# Reading a nanobody interface on a DUF2750 protein

The target is a DUF2750 domain-containing protein from Pseudoalteromonas, possibly just one domain of it: MNNSNDIEIESQLDSFCEQVREQQTLWLLSAPDGGVASVTSAYDDNKDVLLLWHSEALAQKQCVNEWQDYTAIDISLSEYFDELAPALHDDGVWVGVNWAEGACSELSAQSLVNALTD

The starting binder is a 124-residue nanobody: QVQLQESGGGLEQAGDSLRLSCAASGLSAYLFIIGWFRQAPGKEREFVAYINLRNGYTYYTNSVKGRFTISRDNAKNTVYLQMNSLKPEDTAVYYCARDLPLGEFDADSSSDYWGQGTQVTVSS

Here is the predicted structure of the unmutated complex.
């Protein structure tokens, strides 16, 4: 029963990576104080998941409810590789890609590095 | 790997000023906050101030607002805490820590970077 969700989540990841490799940029949501949007993992209540989108439009669509005052900001793919992914690894924080309607593909920061480089 | 090193503590008189430094290596300006925390003898560690490295936003606990200033020197990858008008109640070990600004700020989430700290002692 849960296998269809896993396949759909993998397809979302493939689409995310294709777009990011083409555009060489990642999008986040940032609060006025500089906080960035995250959720608790759907699989582990003790794990934070930093949210990333492949486009400004997808990120901006999520600026509702608790994120209504957030704005989309971008980082380059090289900044993700050199700076953000190592910090996420050190803090045990995963990434979630293209979050919408309470769901996203979750993976470790290094797994996303691997997916984006191959 | 990010490494943080506090320095600048010392013994001061009430009313004096002191500047603490938090040297950061391997740290990007982009998505992180650097926070200062302090722990007085027999008390819980408490948040003092933070700076968001991407946009420069600063926030201070009420007891230090107007007396302490947090700032960053981008060229040196260093965050400073300028402490003016020191009071005996500012006596504590001061720690800096890096955190990802995930949702609401949570000063206790960065336990991996609680180093030795730097002692500040303020006599009357």
């Amino acid at each position: 029963m849960n296998n269809s969700n896993d396949i759909e989540i993998e397809s979302q990841l493939d689409s995310f990576c294709e777009q990011v490799r083409e555009q060489q940029t990642l999008w986040l949501l940032s609060a006025p104080d500089g906080g960035v949007a995250s959720v608790t993992s759907a699989y582990d209540d003790n794990k934070d998941v930093l949210l990333l989108w492949h486009s400004e439009a997808l990120a901006q669509k999520q600026c509702v409810n608790e994120w209504q005052d957030y704005t989309a900001i971008d980082i380059s793919l090289s900044e993700y590789f050199d700076e953000l992914a190592p910090a996420l690894h050190d803090d045990g924080v995963w990434v979630g890609v293209n979050w919408a309607e309470g769901a996203c593909s979750e993976l470790s920061a290094q797994s996303l590095v691997n997916a984006l480089t191959d | 790997q990010v490494q943080l090193q506090e320095s600048g503590g010392g013994l001061e008189q009430a009313g004096d000023s002191l500047r603490l430094s938090c040297a950061a290596s391997g740290l990007s300006a982009y998505l992180f906050i650097i926070g200062w925390f302090r722990q007085a003898p027999g008390k819980e560690r408490e948040f003092v101030a933070y700076i968001n490295l991407r946009n420069g936003y600063t926030y201070y606990t009420n007891s230090v607002k107007g007396r302490f200033t947090i700032s960053r020197d981008n060229a040196k990858n260093t965050v400073y805490l300028q402490m003016n008008s020191l009071k005996p109640e500012d006596t504590a070990v001061y720690y800096c820590a890096r955190d990802l600004p995930l949702g609401e700020f949570d000063a206790d989430s960065s336990s991996d970077y609680w180093g030795q700290g730097t002692q500040v002692t303020v006599s009357s």

The site on the target combines helical residues (E79, E83, L84, A87, L88, D91), strand residues (L28, S30, S38, D48, L50, I73 to I75) and loops (A31 to V36, V93). Numbering runs sequentially along each chain and follows no antibody scheme.

Nothing here is measured in a lab: the structures are predicted, and each effect is judged by how a model rates the interface. Every mutation is in the nanobody, and each mutant is compared with the reference, the best design up to that point.

## 1. What follows from A to G at position 29 and D to R at position 112?

The mutant outperforms the starting design in silico and becomes the reference. In CDR1, A29 has no lasting contact, while G29 grazes target E83. In CDR3, D112 brushes target D90, whereas R112 settles on no partner. Binder L31 gains target I75, binder Y113 gains target D90, and binder L100 trades target L88 for V36. Removing an acid near an acidic surface may help, but neither mutation is tested alone.

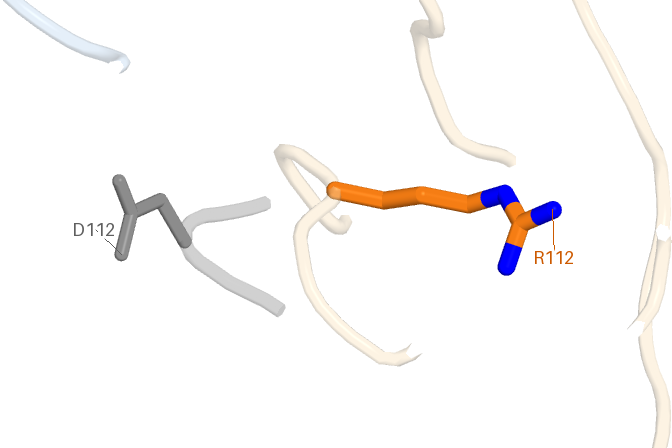
D to R at position 112, with the old binder overlaid on the new pose and no target residue near enough to draw; close-ups show old side chains in gray, new ones in orange and target residues in blue. Dashes in these pictures mark polar contacts in a single prediction; the text counts only contacts that most of the models share.

## 2. How does N to A at position 52 fare?

It outperforms the reference in silico and is carried forward. N52 in CDR2 rests against target G34, while the smaller A52 only skims D33 and G34. Binder R54 now leans on target S30, though binder R98 loses its salt bridge to target D91. A shorter side chain may let CDR2 settle more comfortably against this loop.

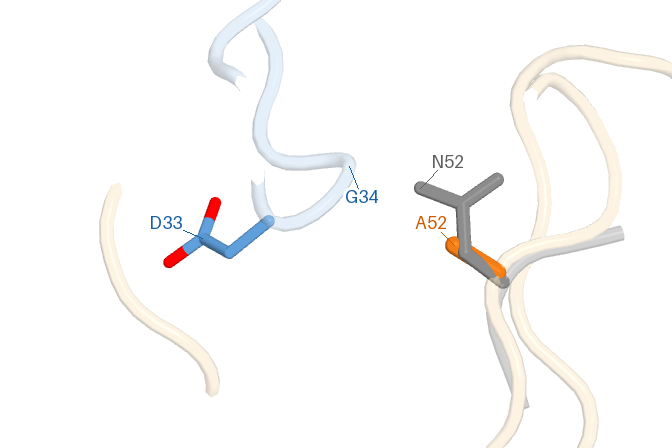
N to A at position 52, with target D33 and G34.

## 3. What about S to A at position 28?

The two designs are about level in silico, so S28 stays. This CDR1 serine hydrogen-bonds to target E83, which alanine can only brush. Binder F32 picks up E83, while binder R54 loses a hydrogen bond to the target A31 backbone and binder L102 loses target S38. The serine's bond appears dispensable.

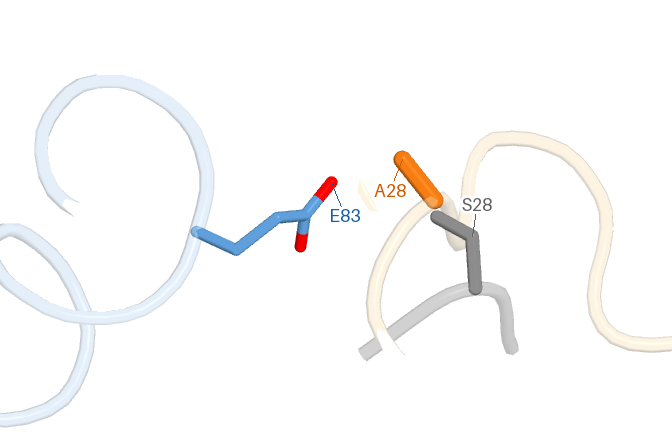
S to A at position 28, with target E83.

## 4. What happens with R to H at position 98 and L to D at position 100?

This pair underperforms badly in silico and is dropped. In the reference, CDR3 residue R98 grazes target A87 and L100 lies against target L84. The model cannot place the mutant reliably, so its contacts are unknown. An acid beside a hydrophobic helix face is plausibly costly, but either mutation could be responsible.

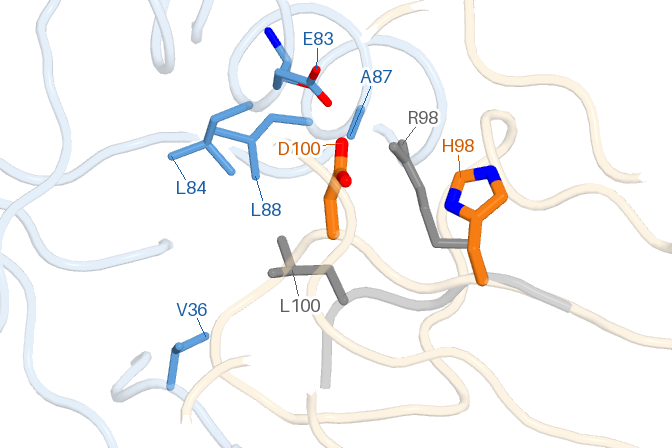
R to H at position 98 and L to D at position 100, overlaid on the reference pose, with target V36, E83, L84, A87 and L88.

## 5. What does L to D at position 102 do?

In silico it underperforms by a wide margin, and leucine is kept. L102 in CDR3 nestles among target S38, D48, L50 and V93, whereas D102 holds none of them. Aspartate probably fails to cover the nonpolar L50 and V93, and it would bring negative charge near D48.

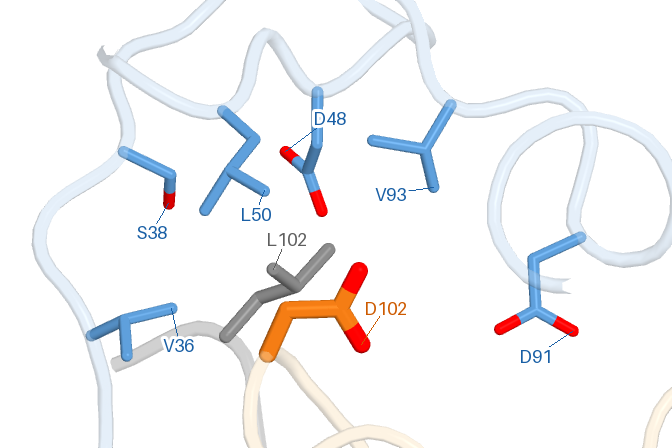
L to D at position 102, with target V36, S38, D48, L50, D91 and V93.

## 6. How do Y to F at position 30 and Y to V at position 57 compare?

Together they underperform in silico, and both tyrosines remain. Y30 in CDR1 lightly touches target E79, and F30, lacking the hydroxyl, keeps no stable contact. Y57 in CDR2 lies against target D33, while the shorter V57 merely skims P32 and D33. Either loss could explain the result.

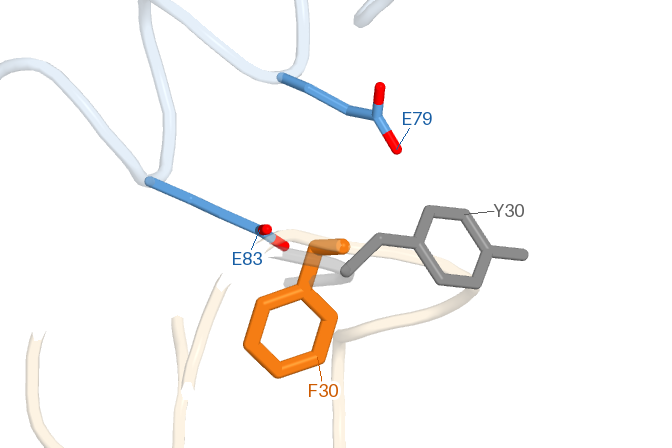
Y to F at position 30, with target E79 and E83.

## 7. What comes of P to L at position 101?

This mutant outperforms the reference in silico and replaces it. P101 in CDR3 sits against target G35 and makes a backbone-to-backbone hydrogen bond with V36. L101 keeps both and also covers G34. Glycines leave their backbone exposed, which may suit a longer nonpolar side chain. The gain comes even though binder S28 loses its hydrogen bond to target E83.

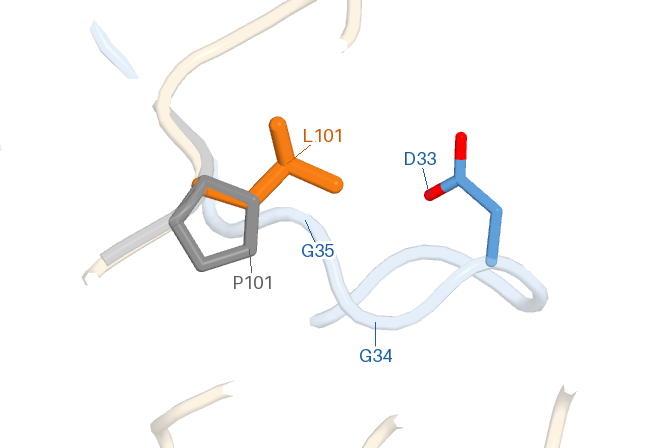
P to L at position 101, with target D33, G34 and G35.

## 8. What is the effect of D to R at position 99?

The mutant ties with the reference in silico and is not adopted. D99 in CDR3 sits near the like-charged target D91. R99 removes that pairing but finds no regular partner. Binder G103 and R112 gain hydrogen bonds to the backbones of target V36 and D90, respectively, and binder Y57 reaches target P32. These contacts do not explain why nothing improves.

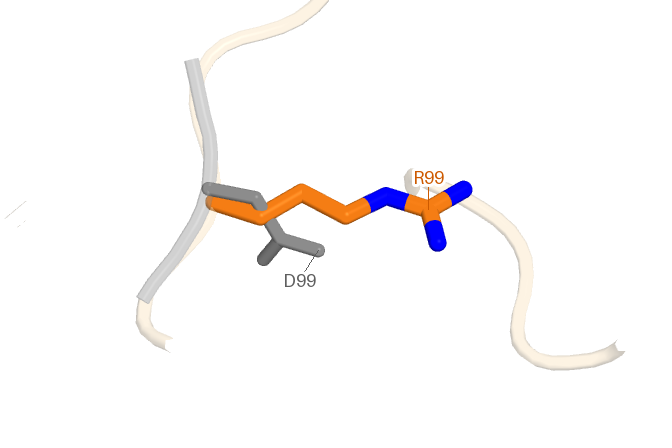
D to R at position 99, with no target residue near enough to draw.

## 9. Where does L to R at position 100 lead?

It heavily underperforms in silico, so L100 stays. Leucine rests on target V36, whereas arginine forms salt bridges with target D48 and D91 and lies against V93. The pose shifts: binder L31 leaves target I75 and picks up L88, and binder R98 regains its bridge to D91. The new charge pairs apparently cannot make up for the disturbed nonpolar fit.

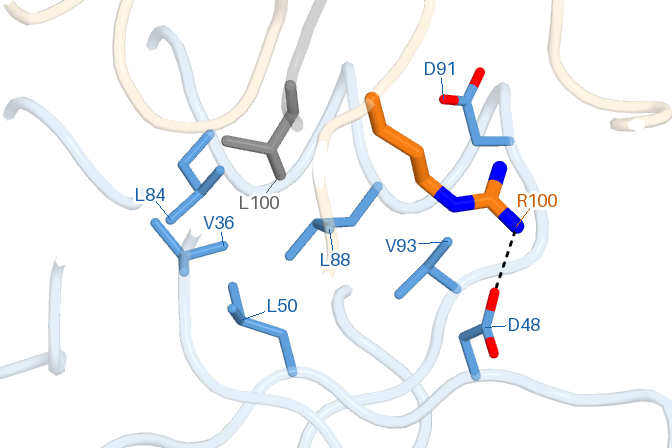
L to R at position 100, with target V36, D48, L50, L84, L88, D91 and V93.

## 10. How does Y to D at position 50 turn out?

The mutant underperforms severely in silico and is set aside. Binder Y50 in CDR2 hydrogen-bonds to the backbone of target D33, and with aspartate there the model finds no trustworthy arrangement. The short acid probably cannot reach that backbone and may be repelled by the D33 side chain.

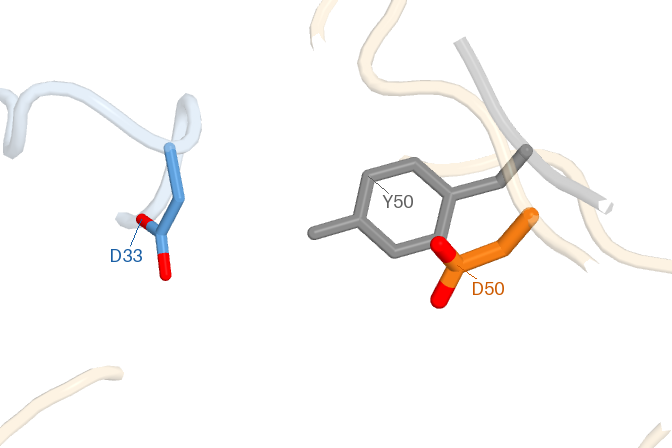
Y to D at position 50, with target D33.

## 11. What changes with L to I at position 31?

Performance in silico is essentially unchanged, and the reference keeps leucine. L31 in CDR1 touches target L28, I75 and L84, while the differently branched I31 retains only L84. Binder S28 recovers its hydrogen bond to target E83 and binder Y57 gains target P32, which may offset the loss.

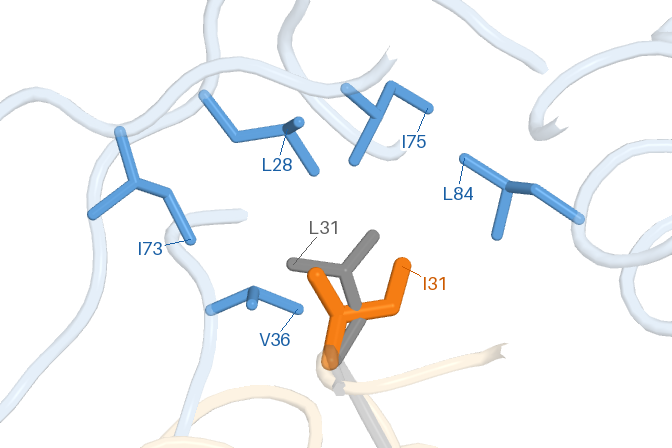
L to I at position 31, with target L28, V36, I73, I75 and L84.

## 12. What do S to T at position 28 and L to R at position 100 do together?

They underperform sharply in silico, and neither is retained. T28 presses against target E83, where S28 only brushes E79 and E83. R100 gives up leucine's contact with target V36 and lies against D91, while binder L101 loses target G35 and its backbone bond to V36. Since arginine alone also causes a large drop, it is the likelier cause.

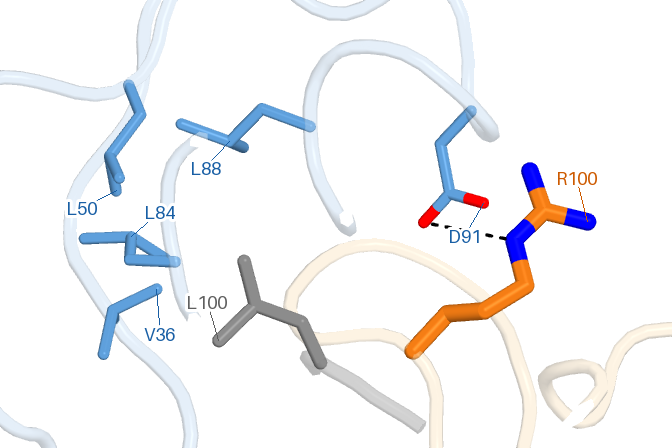
L to R at position 100, with target V36, L50, L84, L88 and D91.

## 13. How does Y to K at position 57 perform?

It underperforms greatly in silico, leaving the reference as it is. Y57 lies against target D33, but K57 only grazes P32 and forms no salt bridge with the nearby acid. The broad ring seems to matter more than an opposite charge, which also fits the mutant carrying valine here.

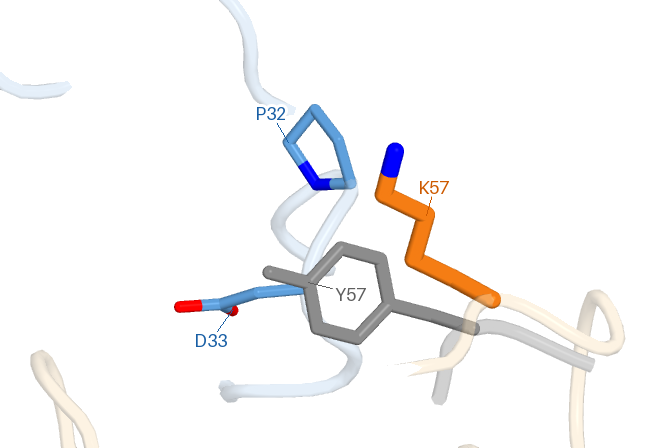
Y to K at position 57, with target P32 and D33.

## 14. What results from G to Y at position 29 and F to V at position 32?

This CDR1 pair underperforms in silico and is discarded. G29 skims target E79 and E83, while Y29 rests on E83 and L84. V32 loses the contact that F32 makes with target A87. Binder L31 also leaves target I75, although binder S28, L101 and G103 gain contacts. Added bulk at 29 or the missing ring at 32 could be the cause.

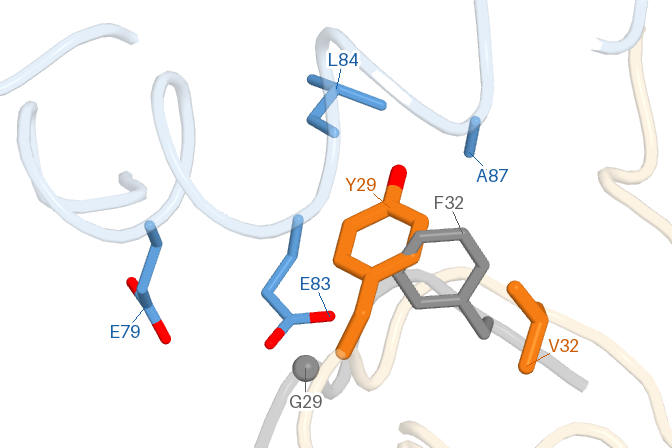
G to Y at position 29 and F to V at position 32, with target E79, E83, L84 and A87.

## 15. What about R to D at position 98 and L to F at position 100?

The mutant underperforms drastically in silico and is not kept. In the reference, R98 brushes target A87 and L100 rests on target V36; the mutant cannot be placed with confidence. D98 might be repelled by the acidic helix, or F100 might be too bulky, and the two effects cannot be separated.

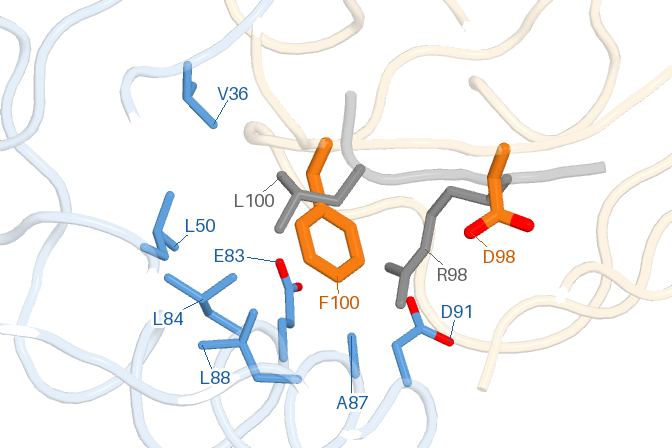
R to D at position 98 and L to F at position 100, with target V36, L50, E83, L84, A87, L88 and D91.

## The resulting design and what the target wants

The best design is mutant 7, which carries G29, A52, L101 and R112. It far outperforms the start in silico, with a confidently predicted interface: QVQLQESGGGLEQAGDSLRLSCAASGLSGYLFIIGWFRQAPGKEREFVAYIALRNGYTYYTNSVKGRFTISRDNAKNTVYLQMNSLKPEDTAVYYCARDLLLGEFDADSSSRYWGQGTQVTVSS

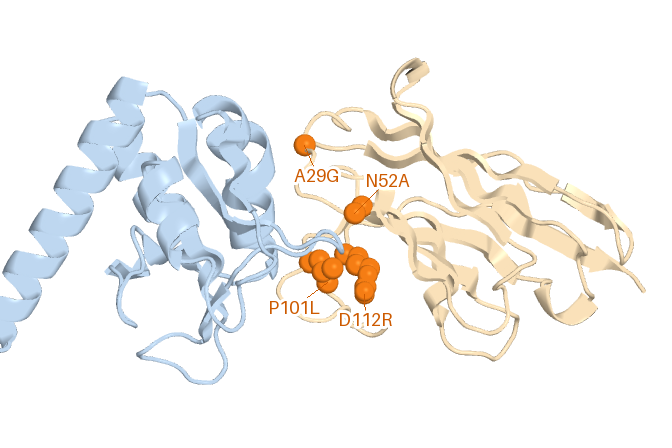
The final complex, with the target in pale blue, the binder in pale orange and side chains that differ from the start as orange spheres.

The predictions favor a run of leucines in CDR3. Binder L100 rests on target V36, L101 covers target G34 and G35 while bonding to the V36 backbone, and L102 sits among target S38, D48 and V93.

In CDR2, they favor a small alanine at 52 and tyrosines at 50 and 57, both engaging target D33. Binder R54 and N55 hydrogen-bond to target S30 and the P32 backbone, respectively, though neither is varied.

In CDR1, leucine or isoleucine at 31 suits the hydrophobic patch around target L84. Binder F32 on target A87 and Y30 bonded to the target D74 backbone look worth keeping, although they are changed only in pairs, as are G29 and R112. Positions 28 and 99 tolerate the single mutations tried.

The predictions argue against acids at binder positions 50 and 102, lysine at 57, arginine at 100, and either double change at 98 and 100. Although the site is rich in acids, it appears to reward nonpolar fit and backbone hydrogen bonds more than added salt bridges.